# Designing a minibinder against ribosomal protein L6

The target was ribosomal protein L6 from the Chlorella clade.

Target sequence: MKSKLHHHLFQIPDMVTIEKKNHLLQFSGPLGHTYFNLNKMDPKGLGGISVNQEKNQLELLSSSKSFFGLFKKLIENKIIGVTRGFLVYLKIVGIGYRASLDNDNLLIKLGYSHDLIYRIPSSIKLFLLDPTVICIFGIDKNQTTQIAAKIRNLRRPSPYKGKGIRLVNEQILLKQGKKK

Starting binder: MKKLSKEEREKRIEKVAEEYAKLFLPILKEFLGKKFPYSEEEIKEFAKEEVREQVEFLEKQNQ

Co-folded model of the target and the binder:
Amino acid sequence: MKSKLHHHLFQIPDMVTIEKKNHLLQFSGPLGHTYFNLNKMDPKGLGGISVNQEKNQLELLSSSKSFFGLFKKLIENKIIGVTRGFLVYLKIVGIGYRASLDNDNLLIKLGYSHDLIYRIPSSIKLFLLDPTVICIFGIDKNQTTQIAAKIRNLRRPSPYKGKGIRLVNEQILLKQGKKK
Amino acid sequence: MKKLSKEEREKRIEKVAEEYAKLFLPILKEFLGKKFPYSEEEIKEFAKEEVREQVEFLEKQNQ
Repeated sequence: MKSKLHHHLFQIPDMVTIEKKNHLLQFSGPLGHTYFNLNKMDPKGLGGISVNQEKNQLELLSSSKSFFGLFKKLIENKIIGVTRGFLVYLKIVGIGYRASLDNDNLLIKLGYSHDLIYRIPSSIKLFLLDPTVICIFGIDKNQTTQIAAKIRNLRRPSPYKGKGIRLVNEQILLKQGKKK
Repeated sequence: MKKLSKEEREKRIEKVAEEYAKLFLPILKEFLGKKFPYSEEEIKEFAKEEVREQVEFLEKQNQ
């Protein structure tokens, strides 16, 4: 197996600062700051990352194509996170199903014998447009999507019954009028 | 199995993205305050990209 050295050069936006200190790669922008711990995220050292402050550029090198693609996306997401953030929009479907907020707790009625309680981390902004629409916003894509997935899994809709919590974007793909 | 046409897929993305843009705007204004640097078109584009990425993720799950 012969692999090529994969290379990508990121132009860092003016409003973003990227610093590499030892094993930490920190991203700072208008919405806040986030970081990678490179010892945790790349324990095998498959990615070569350098920051050129003079040219305001970040260079990514790797001989592993799969790792290169993963790390390129992770860096992109950190930049996006500190500039505009990530937003997930969930819909609760079912008669009597609804959500409410109590300080840092999301209380959800999903037809179980008791209310479900989900504690909201301080790093995430969660709000309700109405009792059936949950909006989750954060600067860390991984955390934001994980929280959305945990809430969705409290009651996932089945193909035969539409009741449950789903991503609004599922409607784009689930067009009716199709044969079974 | 019938796939959505590119035109129909993008039309649906744009419709949902309008809802997303209405949420991005007040959230970003709260964080950024008076130095709000984004135009209305930039907010709409943020929303389209977010929706498009989420749709792409869901499409991979259906494979």

All structures and binding effects were computed with a model, and none was measured.

## The N-terminal loop and first helix

With K to R at position 3 and L to Y at position 4, predicted binding was comparable to that of the starting binder, which remained the baseline. These loop positions had made little contact. Now R3 reached target L174, while Y4 lay against target L174 and K175 and formed a backbone hydrogen bond with L173. Binder R12 lost its bond to target I172, perhaps offsetting the gains.

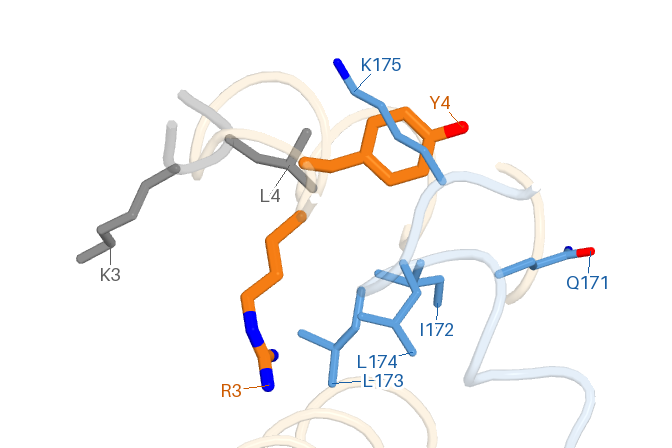
K to R at position 3 and L to Y at position 4 near target L173–K175, with old side chains gray, new ones orange and target residues blue. These views use one predicted model apiece and draw its polar contacts as dashes; the description keeps to bonds found in a majority of the models.

The next design combined R to Q at position 9, F to Y at 24, E to S at 30 and E to K at 49, and its modelled binding was inferior to the baseline's. Y24 kept its packing on target L87 and F137 and added a hydrogen bond to R84. However, S30 offered target K125 only a hydrogen bond in place of a salt bridge. Removing two acids near basic target residues may have been the cost.

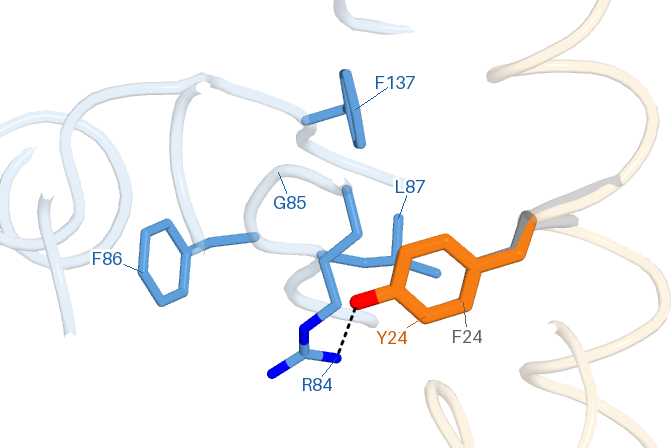
F to Y at position 24, beside target R84, L87 and F137.

With V to L at position 16 and I to L at 27, the modelled complex seemed more loosely bound. L16 added contacts with target V168 and N169, and L27 with target L87 and K125. Yet binder E19, Y20 and L23 each lost an interaction, suggesting that the leucines displaced their neighbours along the helix.

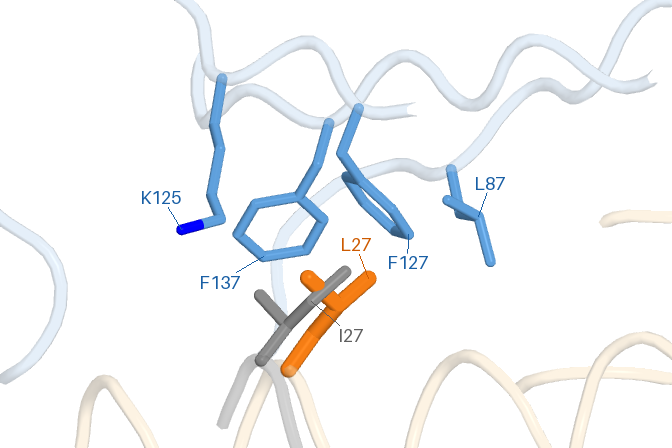
I to L at position 27, beside target L87, K125, F127 and F137.

## Both helices and the connecting loop

When L to N at position 23, L to E at 28, Q to K at 54 and V to L at 55 were applied, predicted binding went down sharply. The model could not place this binder reliably, so only the old contacts offered clues. L23 had occupied a hydrophobic patch of target L87, F127, L129 and C135, an unlikely home for asparagine. Q54, in the second helix, had hydrogen-bonded to target N169 and the L87 backbone.

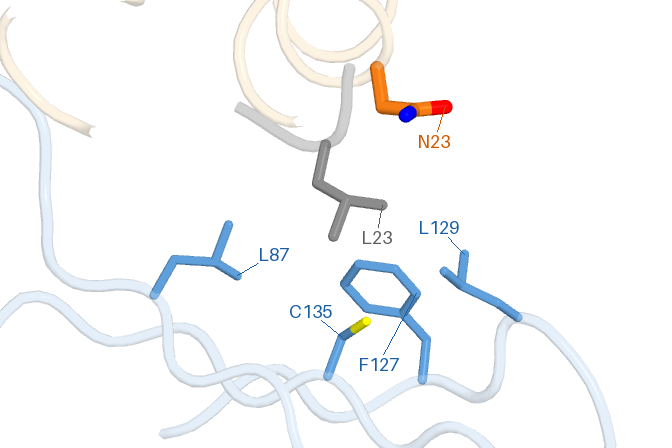
L to N at position 23, overlaid on the earlier pose near target L87, F127, L129 and C135.

V to I at position 16 with Y to I at 38 gave a far worse predicted binder. Its placement was uncertain. V16 had rested on target I172, and loop residue Y38 had hydrogen-bonded to the target T83 backbone, which an isoleucine side chain cannot do. Either mutation could have been responsible.

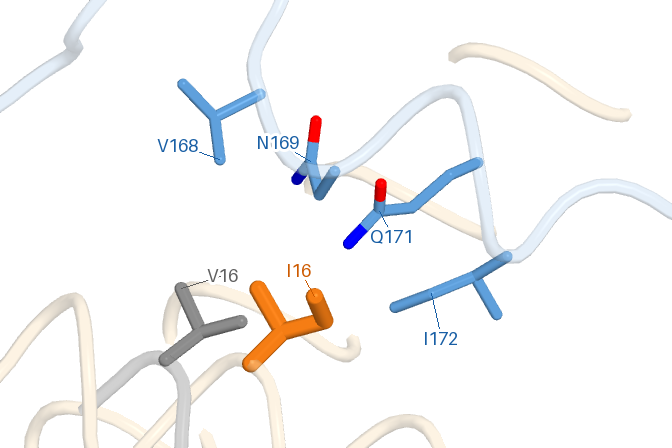
V to I at position 16, near target V168, N169 and I172.

Once I to V at position 13, Y to R at 20, L to K at 28 and V to G at 51 were made, binding was expected to be much poorer. No dependable arrangement emerged. Y20 had linked target L87, Y89 and N169 through packing and hydrogen bonds, while L28 had touched target L31 and R84. Lysine may have repelled that arginine, and glycine tends to destabilize helices.

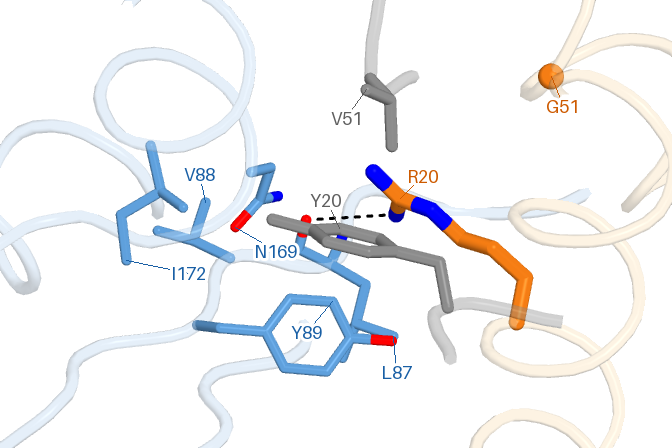
Y to R at position 20 and V to G at 51, near target L87, Y89 and N169.

Set against the baseline, E to D at position 30 with E to L at 50 was inferior in predicted binding. The shorter D30 no longer reached target K125. L50, in the second helix, lay against target R84 and F86 but could not pair with the arginine's charge. Losing both salt bridges plausibly explained the decline.

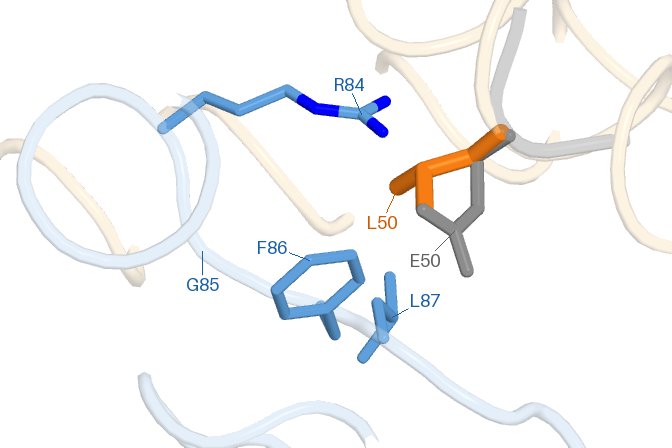
E to L at position 50, beside target R84 and F86.

With L to T at position 28 and E to K at 50, the computed complex seemed far more loosely bound. The model settled on no trustworthy binding geometry. Since both original residues had contacted target R84, a smaller side chain and a reversed charge probably suited that site poorly.

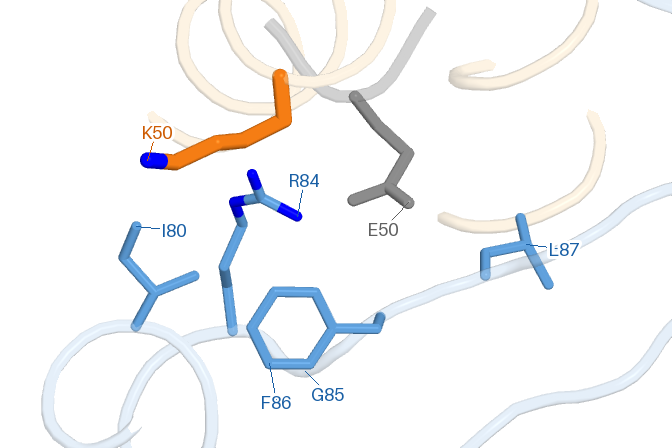
E to K at position 50, overlaid on the earlier pose near target R84 and F86.

## The target's strands and their edges

When L to V at position 23 and P to M at 26 were applied, predicted binding went up, and this design became the baseline. V23 retained leucine's hydrophobic partners, while M26 reached target F127 from a position that had lacked steady contact. Removing proline may also have steadied the first helix, though the mutations were not tested separately.

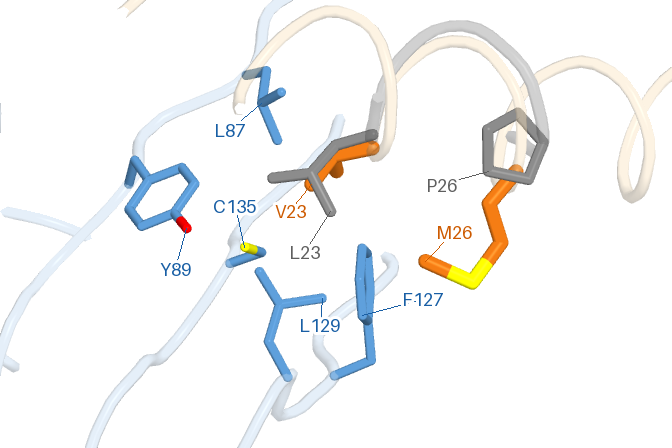
L to V at position 23 and P to M at 26, beside target L87, F127 and L129.

F to L at positions 24 and 46, E to M at 53 and N to S at 62 made a far worse binder in the model. Both leucines largely withdrew from target R84, and L24 also from L87 and F137. M53 gave up salt bridges to target K73 and K141. Lost aromatic bulk and lost charge pairing were both plausible causes.

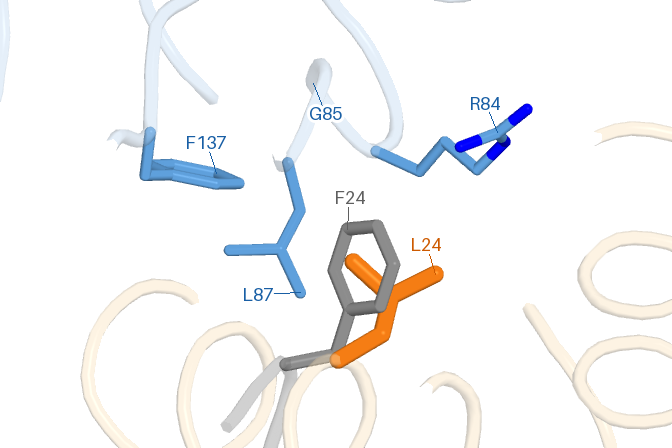
F to L at position 24, near target R84, L87 and F137.

After V to A at position 23 and E to R at 30, binding was predicted to be comparable, and the baseline stood. A23 only grazed the hydrophobic patch, and R30 exchanged the salt bridge with target K125 for packing against F127. The contacts did not clearly explain this tolerance.

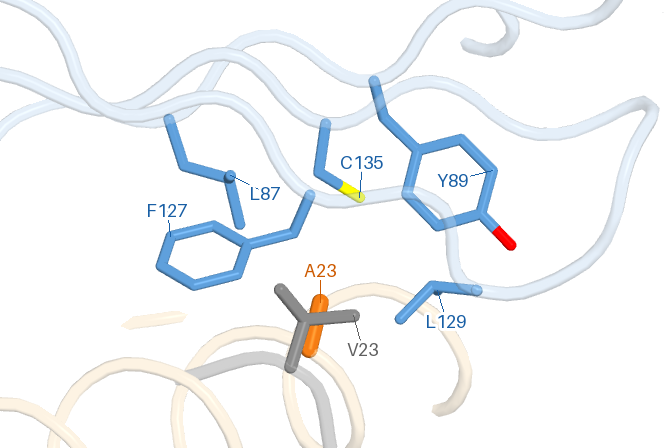
V to A at position 23, near target L87, L129 and C135.

The design with F to L at position 24 and L to S at 32 was far inferior to the baseline in computed binding. L24 again made only marginal contact, and the small, polar S32 scarcely reached target P30 and L31, where leucine had packed. Two large losses now implicated position 24, although neither isolated it.

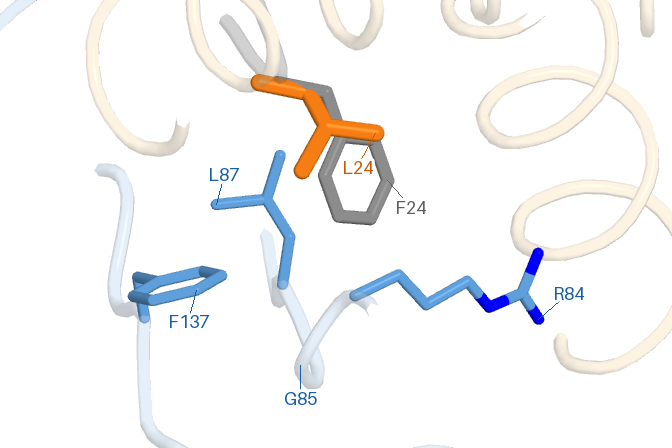
F to L at position 24, with target R84, G85, L87 and F137.

With L to Y at position 28 and F to E at 57, the modelled complex seemed more tightly bound, and both mutations joined the baseline. Y28 stayed against target L31 and added a hydrogen bond to the R84 backbone. In the second helix, E57 formed a salt bridge with target K141, whereas phenylalanine had had no regular partner. Either polar interaction may have helped.

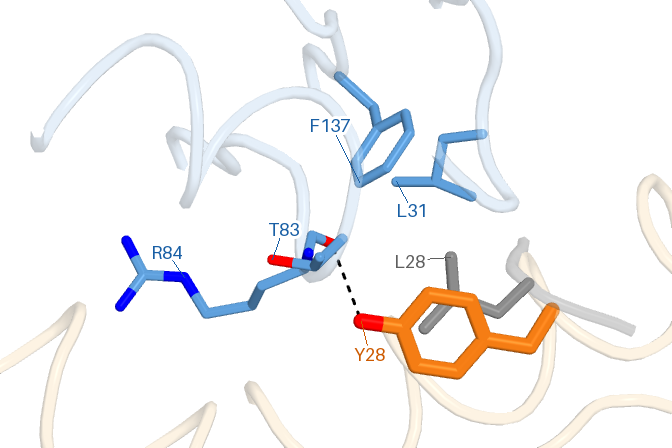
L to Y at position 28, beside target L31, T83 and R84.

## The target's C-terminal segment and the adjoining surface

When L to Y at position 4 and R to I at 9 were applied, predicted binding stayed flat, and neither was kept. Y4 spread along target residues I172 to K175, while I9, like the arginine, only skimmed the target. Other contacts disappeared, including binder E53's salt bridge to target K73. Again, extra packing by this loop brought no net benefit.

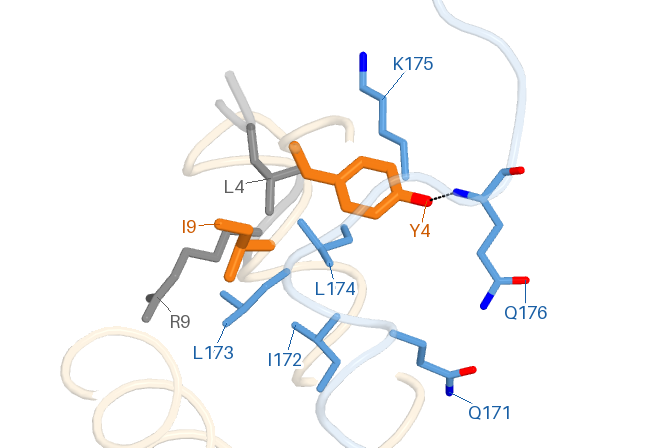
L to Y at position 4 and R to I at 9, near target I172–K175.

L to Y at position 4, R to N at 12, M to P at 26 and P to I at 37 yielded a worse predicted binder. Y4 gained contacts along the same segment, and I37 added target P30. However, N12 lost the arginine's bond to the target L174 backbone, and P26 surrendered methionine's packing on target F127 and L129. This was consistent with M26 having contributed to the earlier gain.

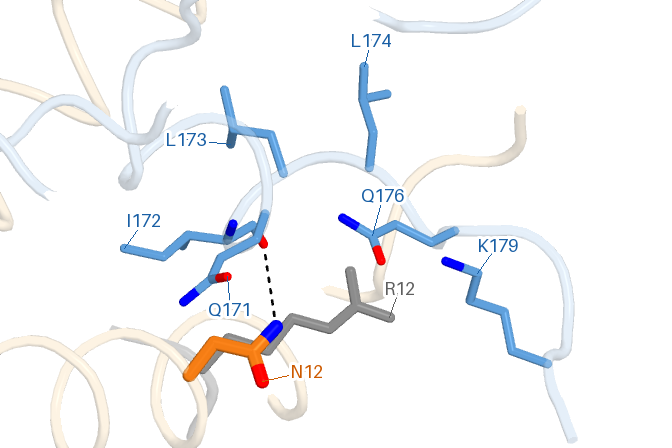
R to N at position 12, near target I172 and L174.

With L to Y at position 4, I to A at 27, F to I at 31 and L to F at 32, binding was expected to be better, and this design became the baseline. Y4 merely brushed target K175. Late in the first helix, A27 still met target F127 and F137, I31 added target L31 alongside K125, and F32 covered target P30 and L31. Redistributing hydrophobic bulk may have improved the fit, but no single mutation could be credited.

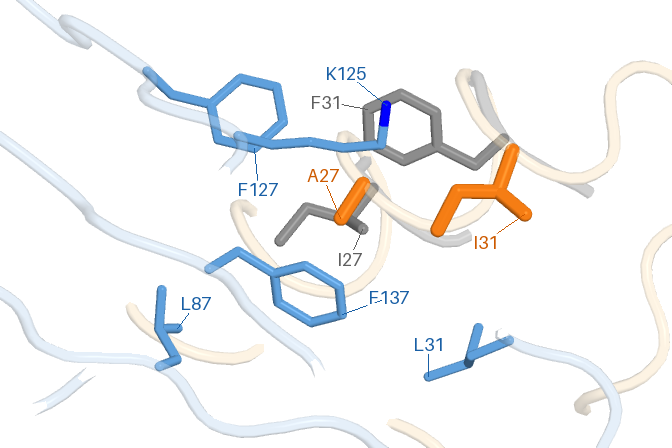
F to I at position 31 and I to A at 27, near target L31, K125, F127 and F137.

Compared with that baseline, Y to S at position 20 with Q to F at 54 was far inferior in modelled binding. S20 hydrogen-bonded to target Y89 but lost the ring's packing on L87 and V168. F54 lay against target L167 and N169 without glutamine's bond to the L87 backbone. Both positions lost their hydrogen bonds to target N169, probably weakening an anchor shared by the two helices.

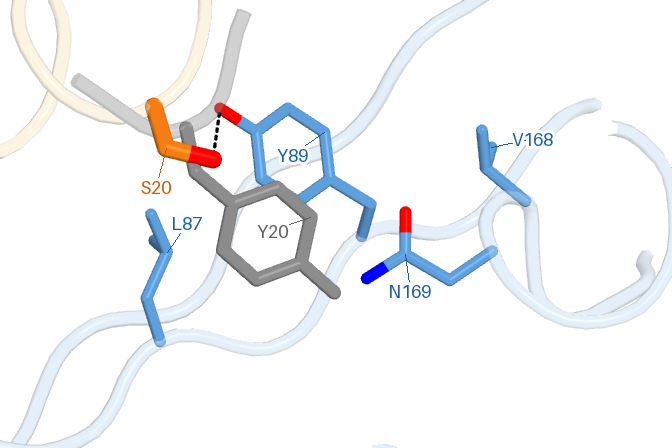
Y to S at position 20, beside target L87, Y89, V168 and N169.

## The whole interface

The best design carried Y4, V23, M26, A27, Y28, I31, F32 and E57. It was predicted to bind far better than the start, with a confidently modelled interface.

Final binder: MKKYSKEEREKRIEKVAEEYAKVFLMAYKEIFGKKFPYSEEEIKEFAKEEVREQVEELEKQNQ

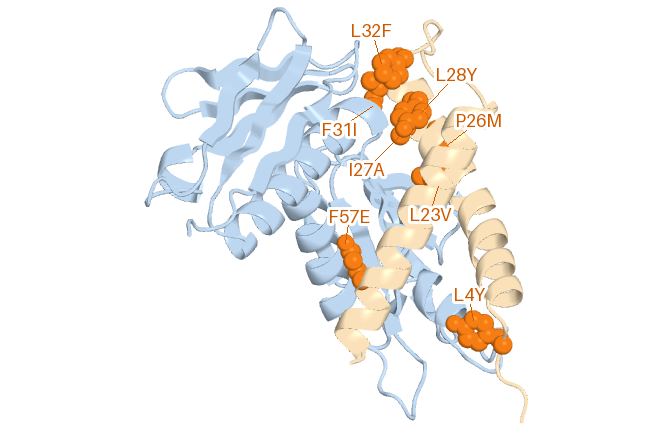
The final complex, with the target pale blue, the binder pale orange and side chains that differ from the start as orange spheres.

The predictions favored a largely hydrophobic first-helix face over target L87, F127, L129 and F137: aromatic rings at binder positions 20 and 24, a nonpolar residue at 23, where even alanine was tolerated, and methionine over proline at 26. Binder A27, I31 and F32 were favored as a group, with the last two covering target L31.

Around this face, they favored hydrogen-bonding side chains at binder positions 20 and 54 for target N169, and tyrosines at 28 and 38 for the target backbone at R84 and T83. Glutamates at binder positions 49 and 50 suited target R84, and those at 53 and 57 suited the target's K73 and K141 patch.

Designs that shrank the rings at 20 or 24, removed the acid at 50, replaced Q54 or enlarged V16 were all disfavored, though always alongside other mutations. Extra packing by the binder's N-terminal loop earned no clear predicted reward.